The target is an acyl carrier protein from the PVC group of bacteria, and the binder is an antibody Fv.

Target sequence: MNEEAFFALAAQVFDVPRETLTRETAYASIPQWDSVNHLRLVMEAEAAFGVHYPLARIPRLKTLADFLNP

Starting design: VH: EVQLVQSGAEVKKPGESLKISCRGSGYSSIRYMIGWVRQMPGKGLEWMGIIVLYDGFARYSPSFQGQVTISADKSINTAYLQWSSLKASDTAMYYCARYVYRRGPGRGSVMYWGQGTLVTVSS VL: DIQMTQSPSSLSASVGDRVTITCRASQSVLNYLNWYQQKPGKTPKLLIYAASSLESGVPSRFSGSGSGTDFTLTISSLQPEDFATYYCQQLGRGFPISFGQGTKVEIK

A model of the two together, with the target as the first chain:
């Protein structure tokens, strides 16, 4: 999956500037990243990049970098 | 082909509690967020909040925060909307809706709606 | 929060007329705008998603256009079954979701 395209998507989902996000940005480290936006990011990434995150994997996606390895 | 089935109409008095339900069929293998929408008689659609069935996390519209409780039982694919003390102004139709993210041209989320639960609160 | 303003609030039209309903967002929602139809006593039904994409099973006389803040739903030739209230909905800025106040279409 294209990393910059993914980070652009994440910035849109969180409604934050792209430059505030890094590979190390973690779940709940910003107020915009809660469970609702977490699941939204999973679903939008699956739709945009044709990837799949198994249900058991979803709570284990802790950083933005984790999404890059579905 | 996901269907949401809501609990039946309710007639209540002010001060009573109420919990209405929204049960999904055919989505046990699909991740869902369920939203609740109020429609007062003769009025438009008002978004109340959303819940992630997997972990029970709910987010509320500012207008409804503290006014209702949204909860879930993921084991039966069911979301709930609950009042601890009903008011006459709670008289409305209440819809649940499932959010689905579409692929291909025009990606975005859409809502697929349950049939509604009419709640009437009168003395 | 993003406010959605629909125009007009209501209209009357004859069968066969071209009907145009507009929706304005207080901030850009990109193309993340949906249109729903609600007939009296019935559940809202999705017509258009992503501003211009027609939902499966919706007649081709319905179309949507626009992006950013200004959006239009068009019924090219109004039919008796199109008597309903129409709502726009934004999801472009995530949550909270916003609905327009609705446009009631009455057939003369």

The site is mostly helical. It combines the target's hydrophobic V36, L39, M43, A47, L55, I58 and P59 with acidic D15, D34, E44 and E46 and basic R40. Numbering runs sequentially along each chain, and residues given without a chain belong to the target. All structures and changes in binding here come from computation, not experiment. Each candidate is compared with the baseline, the best design so far.

## Candidate 1

What comes of heavy-chain R102P/R107V with light-chain R93G? Heavy-chain R107 rests on A47 and A48, while the other two arginines only graze the target.

The candidate scores far below the baseline and has no reliable pose. Removing three positive charges may be costly beside this largely acidic site.

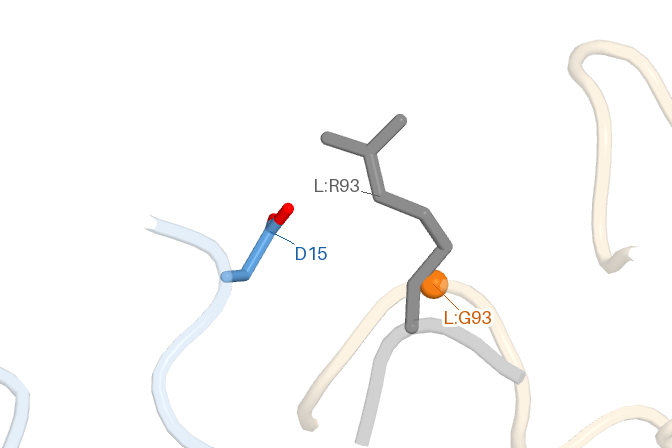
Light-chain R93G near D15, overlaid on the earlier pose, with the old side chain gray, the new one orange and target residues blue. Each close-up shows one of several predicted models, with close polar atoms joined by dashes; only those that persist from model to model count as bonds in the text.

## Candidate 2

How does heavy-chain Y54V/Y101D with light-chain L91Q fare? The tyrosines lie against P59 and against M43 and E44, respectively, and the leucine brushes R40.

It scores below the baseline, with an uncertain pose. An aspartate beside E44 could be repelled, though any of the swaps may contribute.

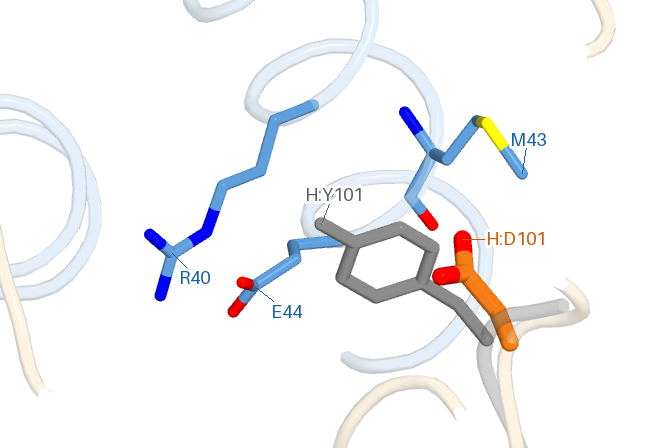
Heavy-chain Y101D near R40, M43 and E44, overlaid on the earlier pose.

## Candidate 3

What does heavy-chain R103I do alone? The arginine hydrogen-bonds to the backbone of E46 and rests on A47.

This swap scores above the baseline and is carried forward. Isoleucine gives up the hydrogen bond but keeps the A47 contact, suggesting that a nonpolar side chain suits this spot.

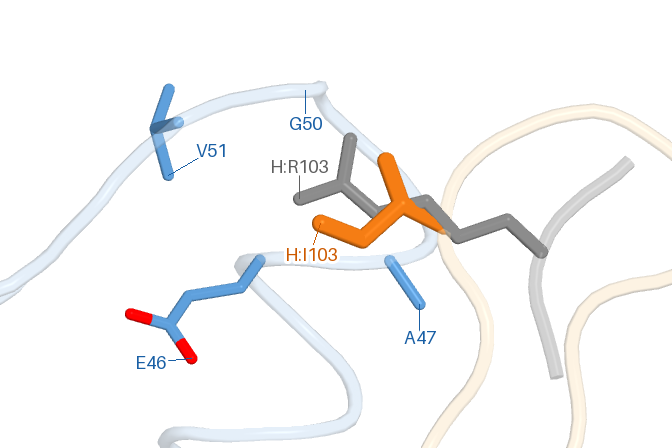
Heavy-chain R103I near E46 and A47.

## Candidate 4

What happens with heavy-chain Y101F and light-chain L30R/P96R? The tyrosine contacts M43 and E44, the leucine touches Q12, and the proline has no steady partner.

Scoring far above the baseline, this candidate replaces it. Heavy-chain F101 also reaches A47. Light-chain R30 hydrogen-bonds to Q12, light-chain R96 forms a salt bridge with D15, and the backbone of light-chain L91 bonds to R40. The added polar pairings plausibly help, but no swap can be credited alone.

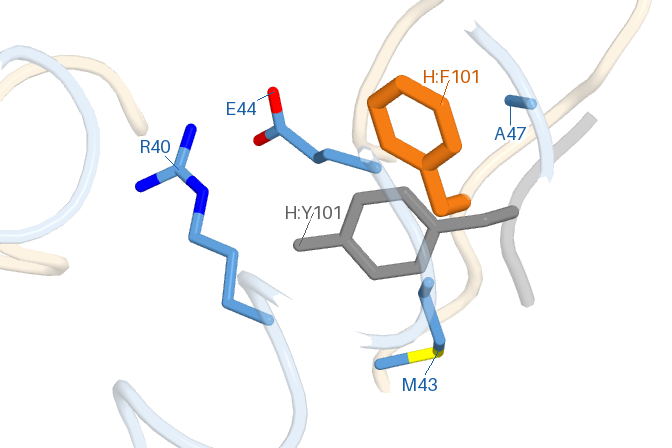
Heavy-chain Y101F among R40, M43, E44 and A47.

## Candidate 5

Where does heavy-chain Y99R with light-chain R30G/L91E land? The tyrosine lies on M43, the arginine bonds to Q12, and the leucine's backbone bonds to R40.

It lands far below the baseline, without a dependable pose. Possible causes include losing the Q12 bond and placing a positive charge near M43 and R40.

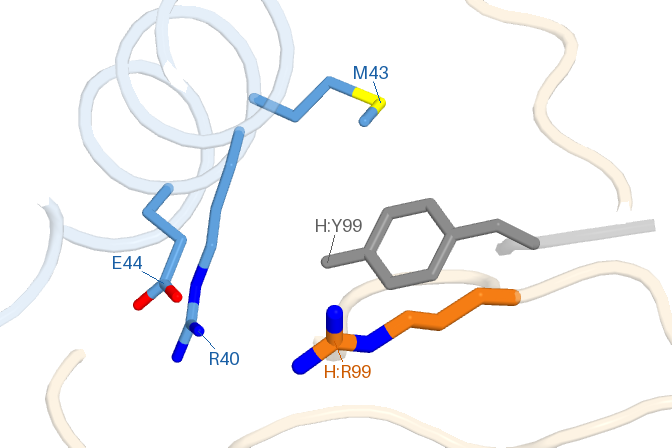
Heavy-chain Y99R near R40, M43 and E44.

## Candidate 6

What follows from heavy-chain D55G with light-chain G92N/R93K? The aspartate hydrogen-bonds to S35, the glycine's backbone bonds to R40, and the arginine pairs with D15.

The score falls far below the baseline, and the pose is unresolved. Glycine has no side chain to offer S35, and the light-chain swaps may disturb their loop.

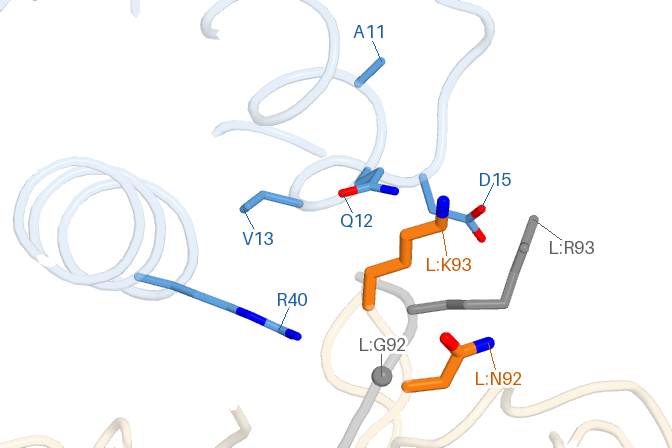
Light-chain G92N/R93K near D15 and R40.

## Candidate 7

What is the effect of heavy-chain R59W? The arginine makes a salt bridge with D34 and leans on V36.

This candidate scores far below the baseline, with no trustworthy pose. Tryptophan cannot supply the charge, and its bulk may also interfere.

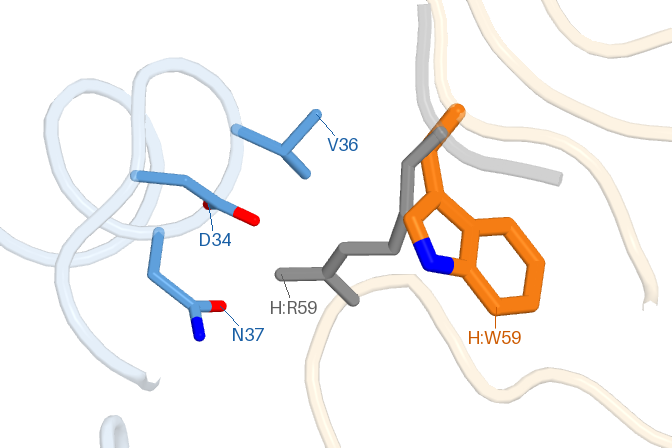
Heavy-chain R59W near D34, V36 and N37.

## Candidate 8

And heavy-chain R59V, which puts a small side chain in place of that same partner of D34 and V36?

It too scores far below the baseline. Valine only skims V36, and heavy-chain M33 and I30 lose hydrophobic contacts. Since large and small replacements both suffer, the missing salt bridge is the likely common cause.

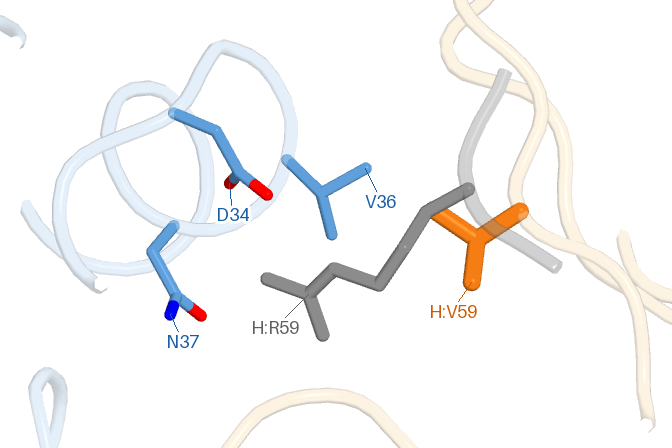
Heavy-chain R59V near D34, V36 and N37.

## Candidate 9

How does heavy-chain I50F compare? The isoleucine sits against V36.

The swap scores far below the baseline and yields no convincing pose. Several binder side chains already surround V36, so a rigid ring probably lacks room.

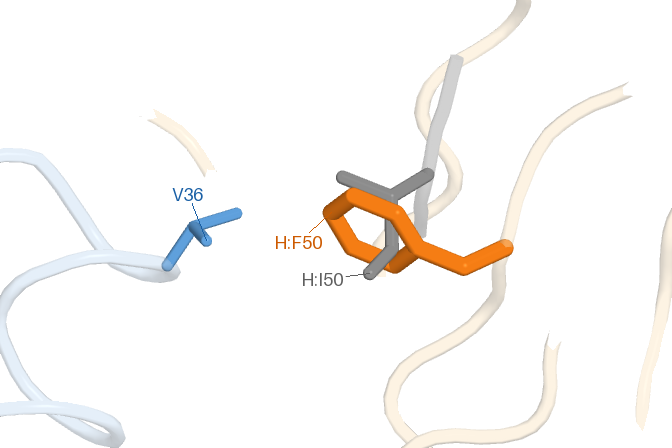
Heavy-chain I50F beside V36.

## Candidate 10

What about heavy-chain R59F/I103V with light-chain F95I? The arginine contacts D34 and V36, the isoleucine A47, and the phenylalanine V36 and R40.

Together they score far below the baseline. The new side chains keep the V36 and A47 contacts, but not those with D34 and R40. This again fits a need for the D34 salt bridge, although the other swaps may share the cost.

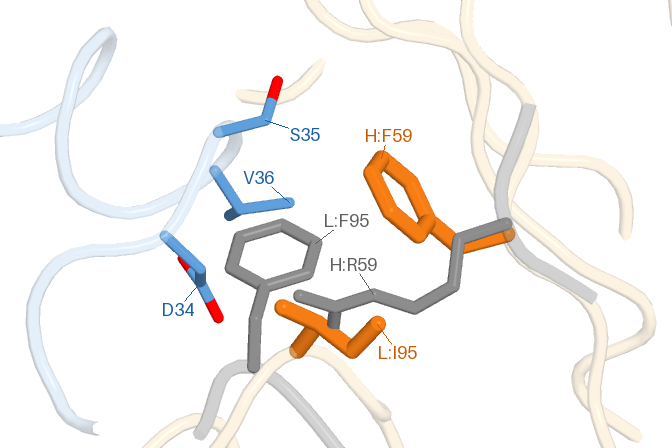
Light-chain F95I and heavy-chain R59F near D34, S35 and V36, with the old binder overlaid on the new pose.

## Candidate 11

How do heavy-chain I103F/R107K and light-chain G92S perform? Both heavy-chain residues touch A47, and the glycine's backbone bonds to R40.

They score about level with the baseline, which stays. Phenylalanine still covers A47 and serine keeps the backbone bond, while lysine finds no steady partner. Contacts gained and lost elsewhere may cancel out.

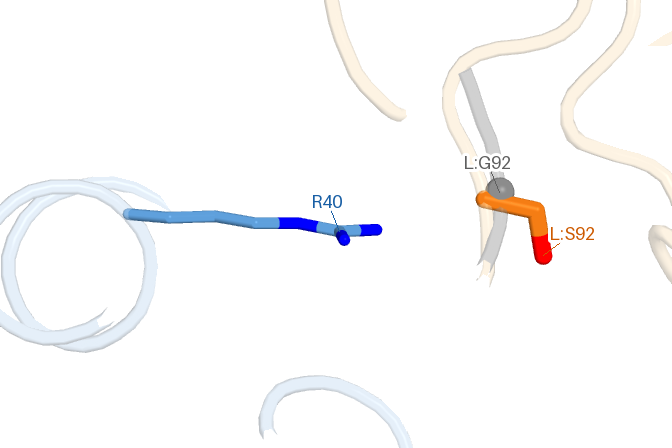
Light-chain G92S beside R40.

## Candidate 12

What results from heavy-chain R31K/F57H with light-chain L91D? The arginine touches M43, pairs with E46 and bonds to the backbone of Y53. The phenylalanine covers D34, S35 and V36, and the leucine's backbone bonds to R40.

The candidate scores above the baseline and takes its place. Lysine keeps M43 and E46 but drops Y53, while histidine leaves V36 and hydrogen-bonds to D34. Aspartate adds a salt bridge with R40, though light-chain G92 loses its bond there. The new polar pairs probably outweigh the losses.

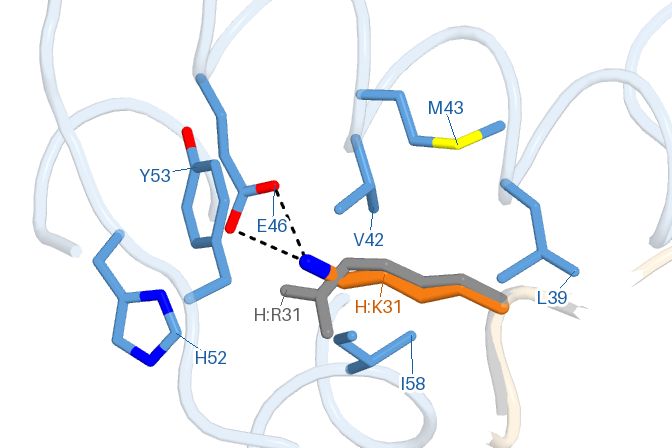
Heavy-chain R31K near M43, E46 and Y53.

## Candidate 13

Where does heavy-chain H57N fall? The histidine hydrogen-bonds to D34 and lies against both D34 and S35.

Its score is below the baseline. Asparagine bonds to S35 instead and loses D34, which suggests value in a ring that can reach that aspartate.

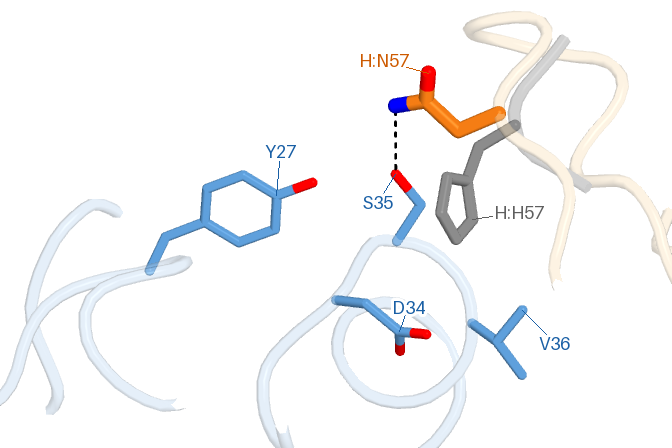
Heavy-chain H57N near D34, S35 and V36.

## Candidate 14

What do heavy-chain K31V/F101Y and light-chain F95Q bring? The lysine engages M43 and E46, the heavy-chain phenylalanine M43, E44 and A47, and the light-chain one V36 and R40.

This set scores far below the baseline. Valine loses the E46 salt bridge, tyrosine shifts from E44 and A47 toward R40, and glutamine keeps its predecessor's partners. The lost charge pair is one plausible cause.

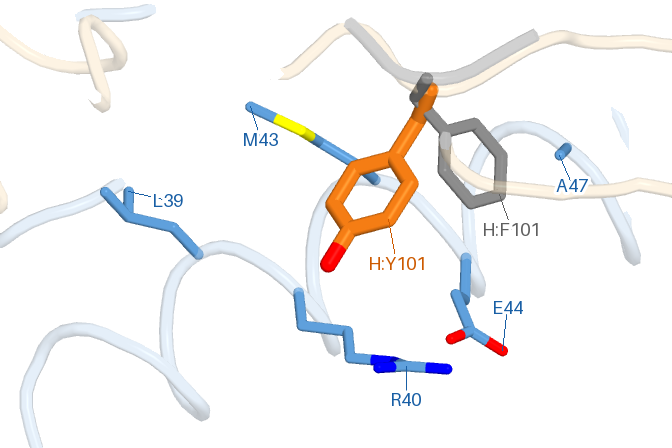
Heavy-chain F101Y among R40, M43, E44 and A47.

## Candidate 15

How does heavy-chain I30F/Y54M with light-chain R93Y turn out? The isoleucine rests on L55 and I58, the tyrosine on P59, and the arginine forms a salt bridge with D15.

The result is a score far below the baseline. Phenylalanine keeps only L55, methionine hardly reaches P59, and the new tyrosine touches D15 without a charge. Looser packing and the missing bridge may both matter.

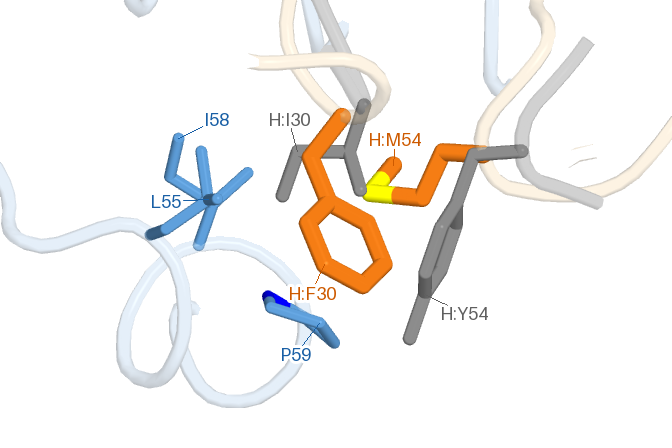
Heavy-chain I30F/Y54M near L55, I58 and P59.

## Candidate 16

What happens with heavy-chain S109K and light-chain D91N/R96A? The serine grazes R40, the aspartate pairs with it, and the arginine pairs with D15.

The candidate scores far below the baseline. Both salt bridges vanish, although asparagine keeps a backbone bond to R40. The new lysine and light-chain R30 now sit near R40, so repulsion likely adds to the loss.

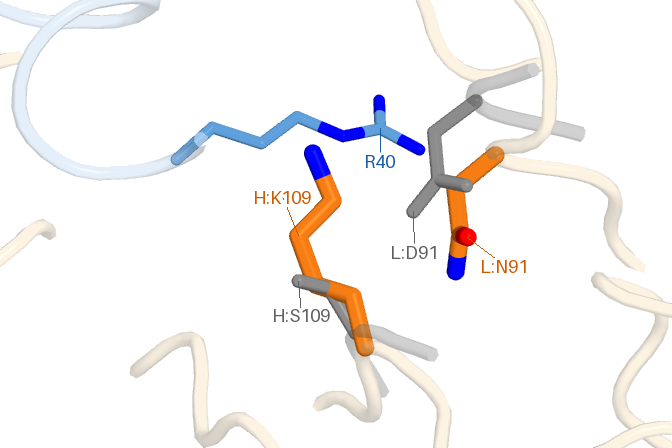
Light-chain D91N and heavy-chain S109K around R40.

## Candidate 17

What does light-chain G94P change? The glycine's backbone hydrogen-bonds to N37.

It scores below the baseline. Proline touches V13 and R40 but loses the N37 bond, and several heavy-chain contacts shift. Its rigid ring and lack of a backbone NH may suit this loop poorly.

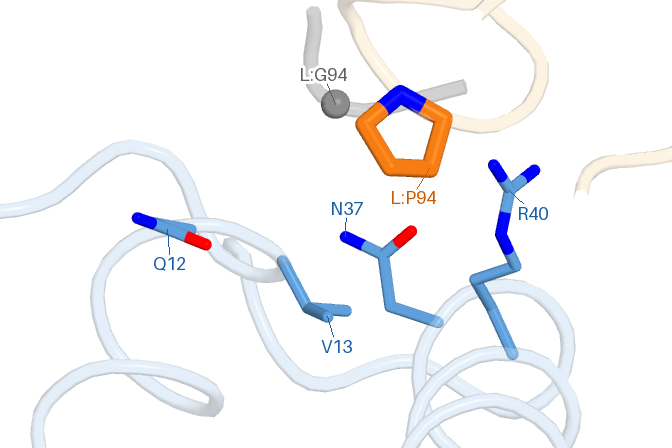
Light-chain G94P near V13, N37 and R40, with the old binder overlaid on the new pose.

## What the target wants

Candidate 12 is the best overall, scoring far above the start with a confidently predicted interface. It carries heavy-chain R31K/F57H/Y101F/R103I and light-chain L30R/L91D/P96R.

Final design: VH: EVQLVQSGAEVKKPGESLKISCRGSGYSSIKYMIGWVRQMPGKGLEWMGIIVLYDGHARYSPSFQGQVTISADKSINTAYLQWSSLKASDTAMYYCARYVFRIGPGRGSVMYWGQGTLVTVSS VL: DIQMTQSPSSLSASVGDRVTITCRASQSVRNYLNWYQQKPGKTPKLLIYAASSLESGVPSRFSGSGSGTDFTLTISSLQPEDFATYYCQQDGRGFRISFGQGTKVEIK

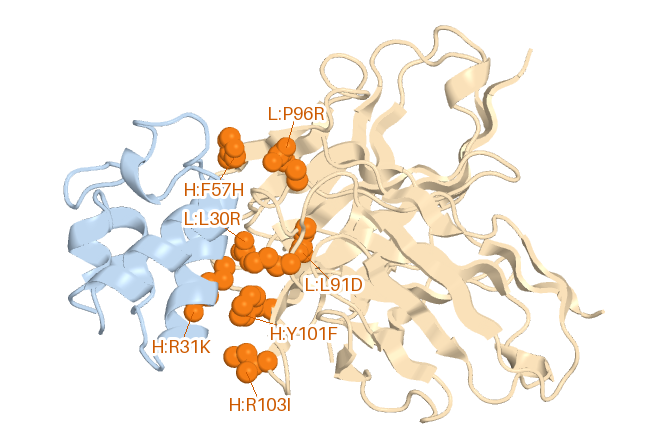
The final complex, with the target pale blue, the binder pale orange and side chains that differ from the start as orange spheres.

The predictions favor complementary charges around a hydrophobic center. The clearest case is heavy-chain R59 facing D34, with the hydrogen-bonding ring of heavy-chain H57 alongside. Evidence from combined swaps also supports a positive heavy-chain residue 31 at E46, light-chain R93 and R96 at D15, light-chain R30 at Q12, and light-chain D91 at R40.

For packing, the models favor heavy-chain M33, I50 and V52 with light-chain F95 around V36, heavy-chain F101 over M43, and a nonpolar heavy-chain residue 103 on A47. Heavy-chain I30 and Y54 cover the patch of L55, I58 and P59.

The predictions argue against stripping salt bridges, crowding V36 with a ring at heavy-chain position 50, and putting proline at light-chain position 94. More tentatively, they disfavor adding positive charge beside R40.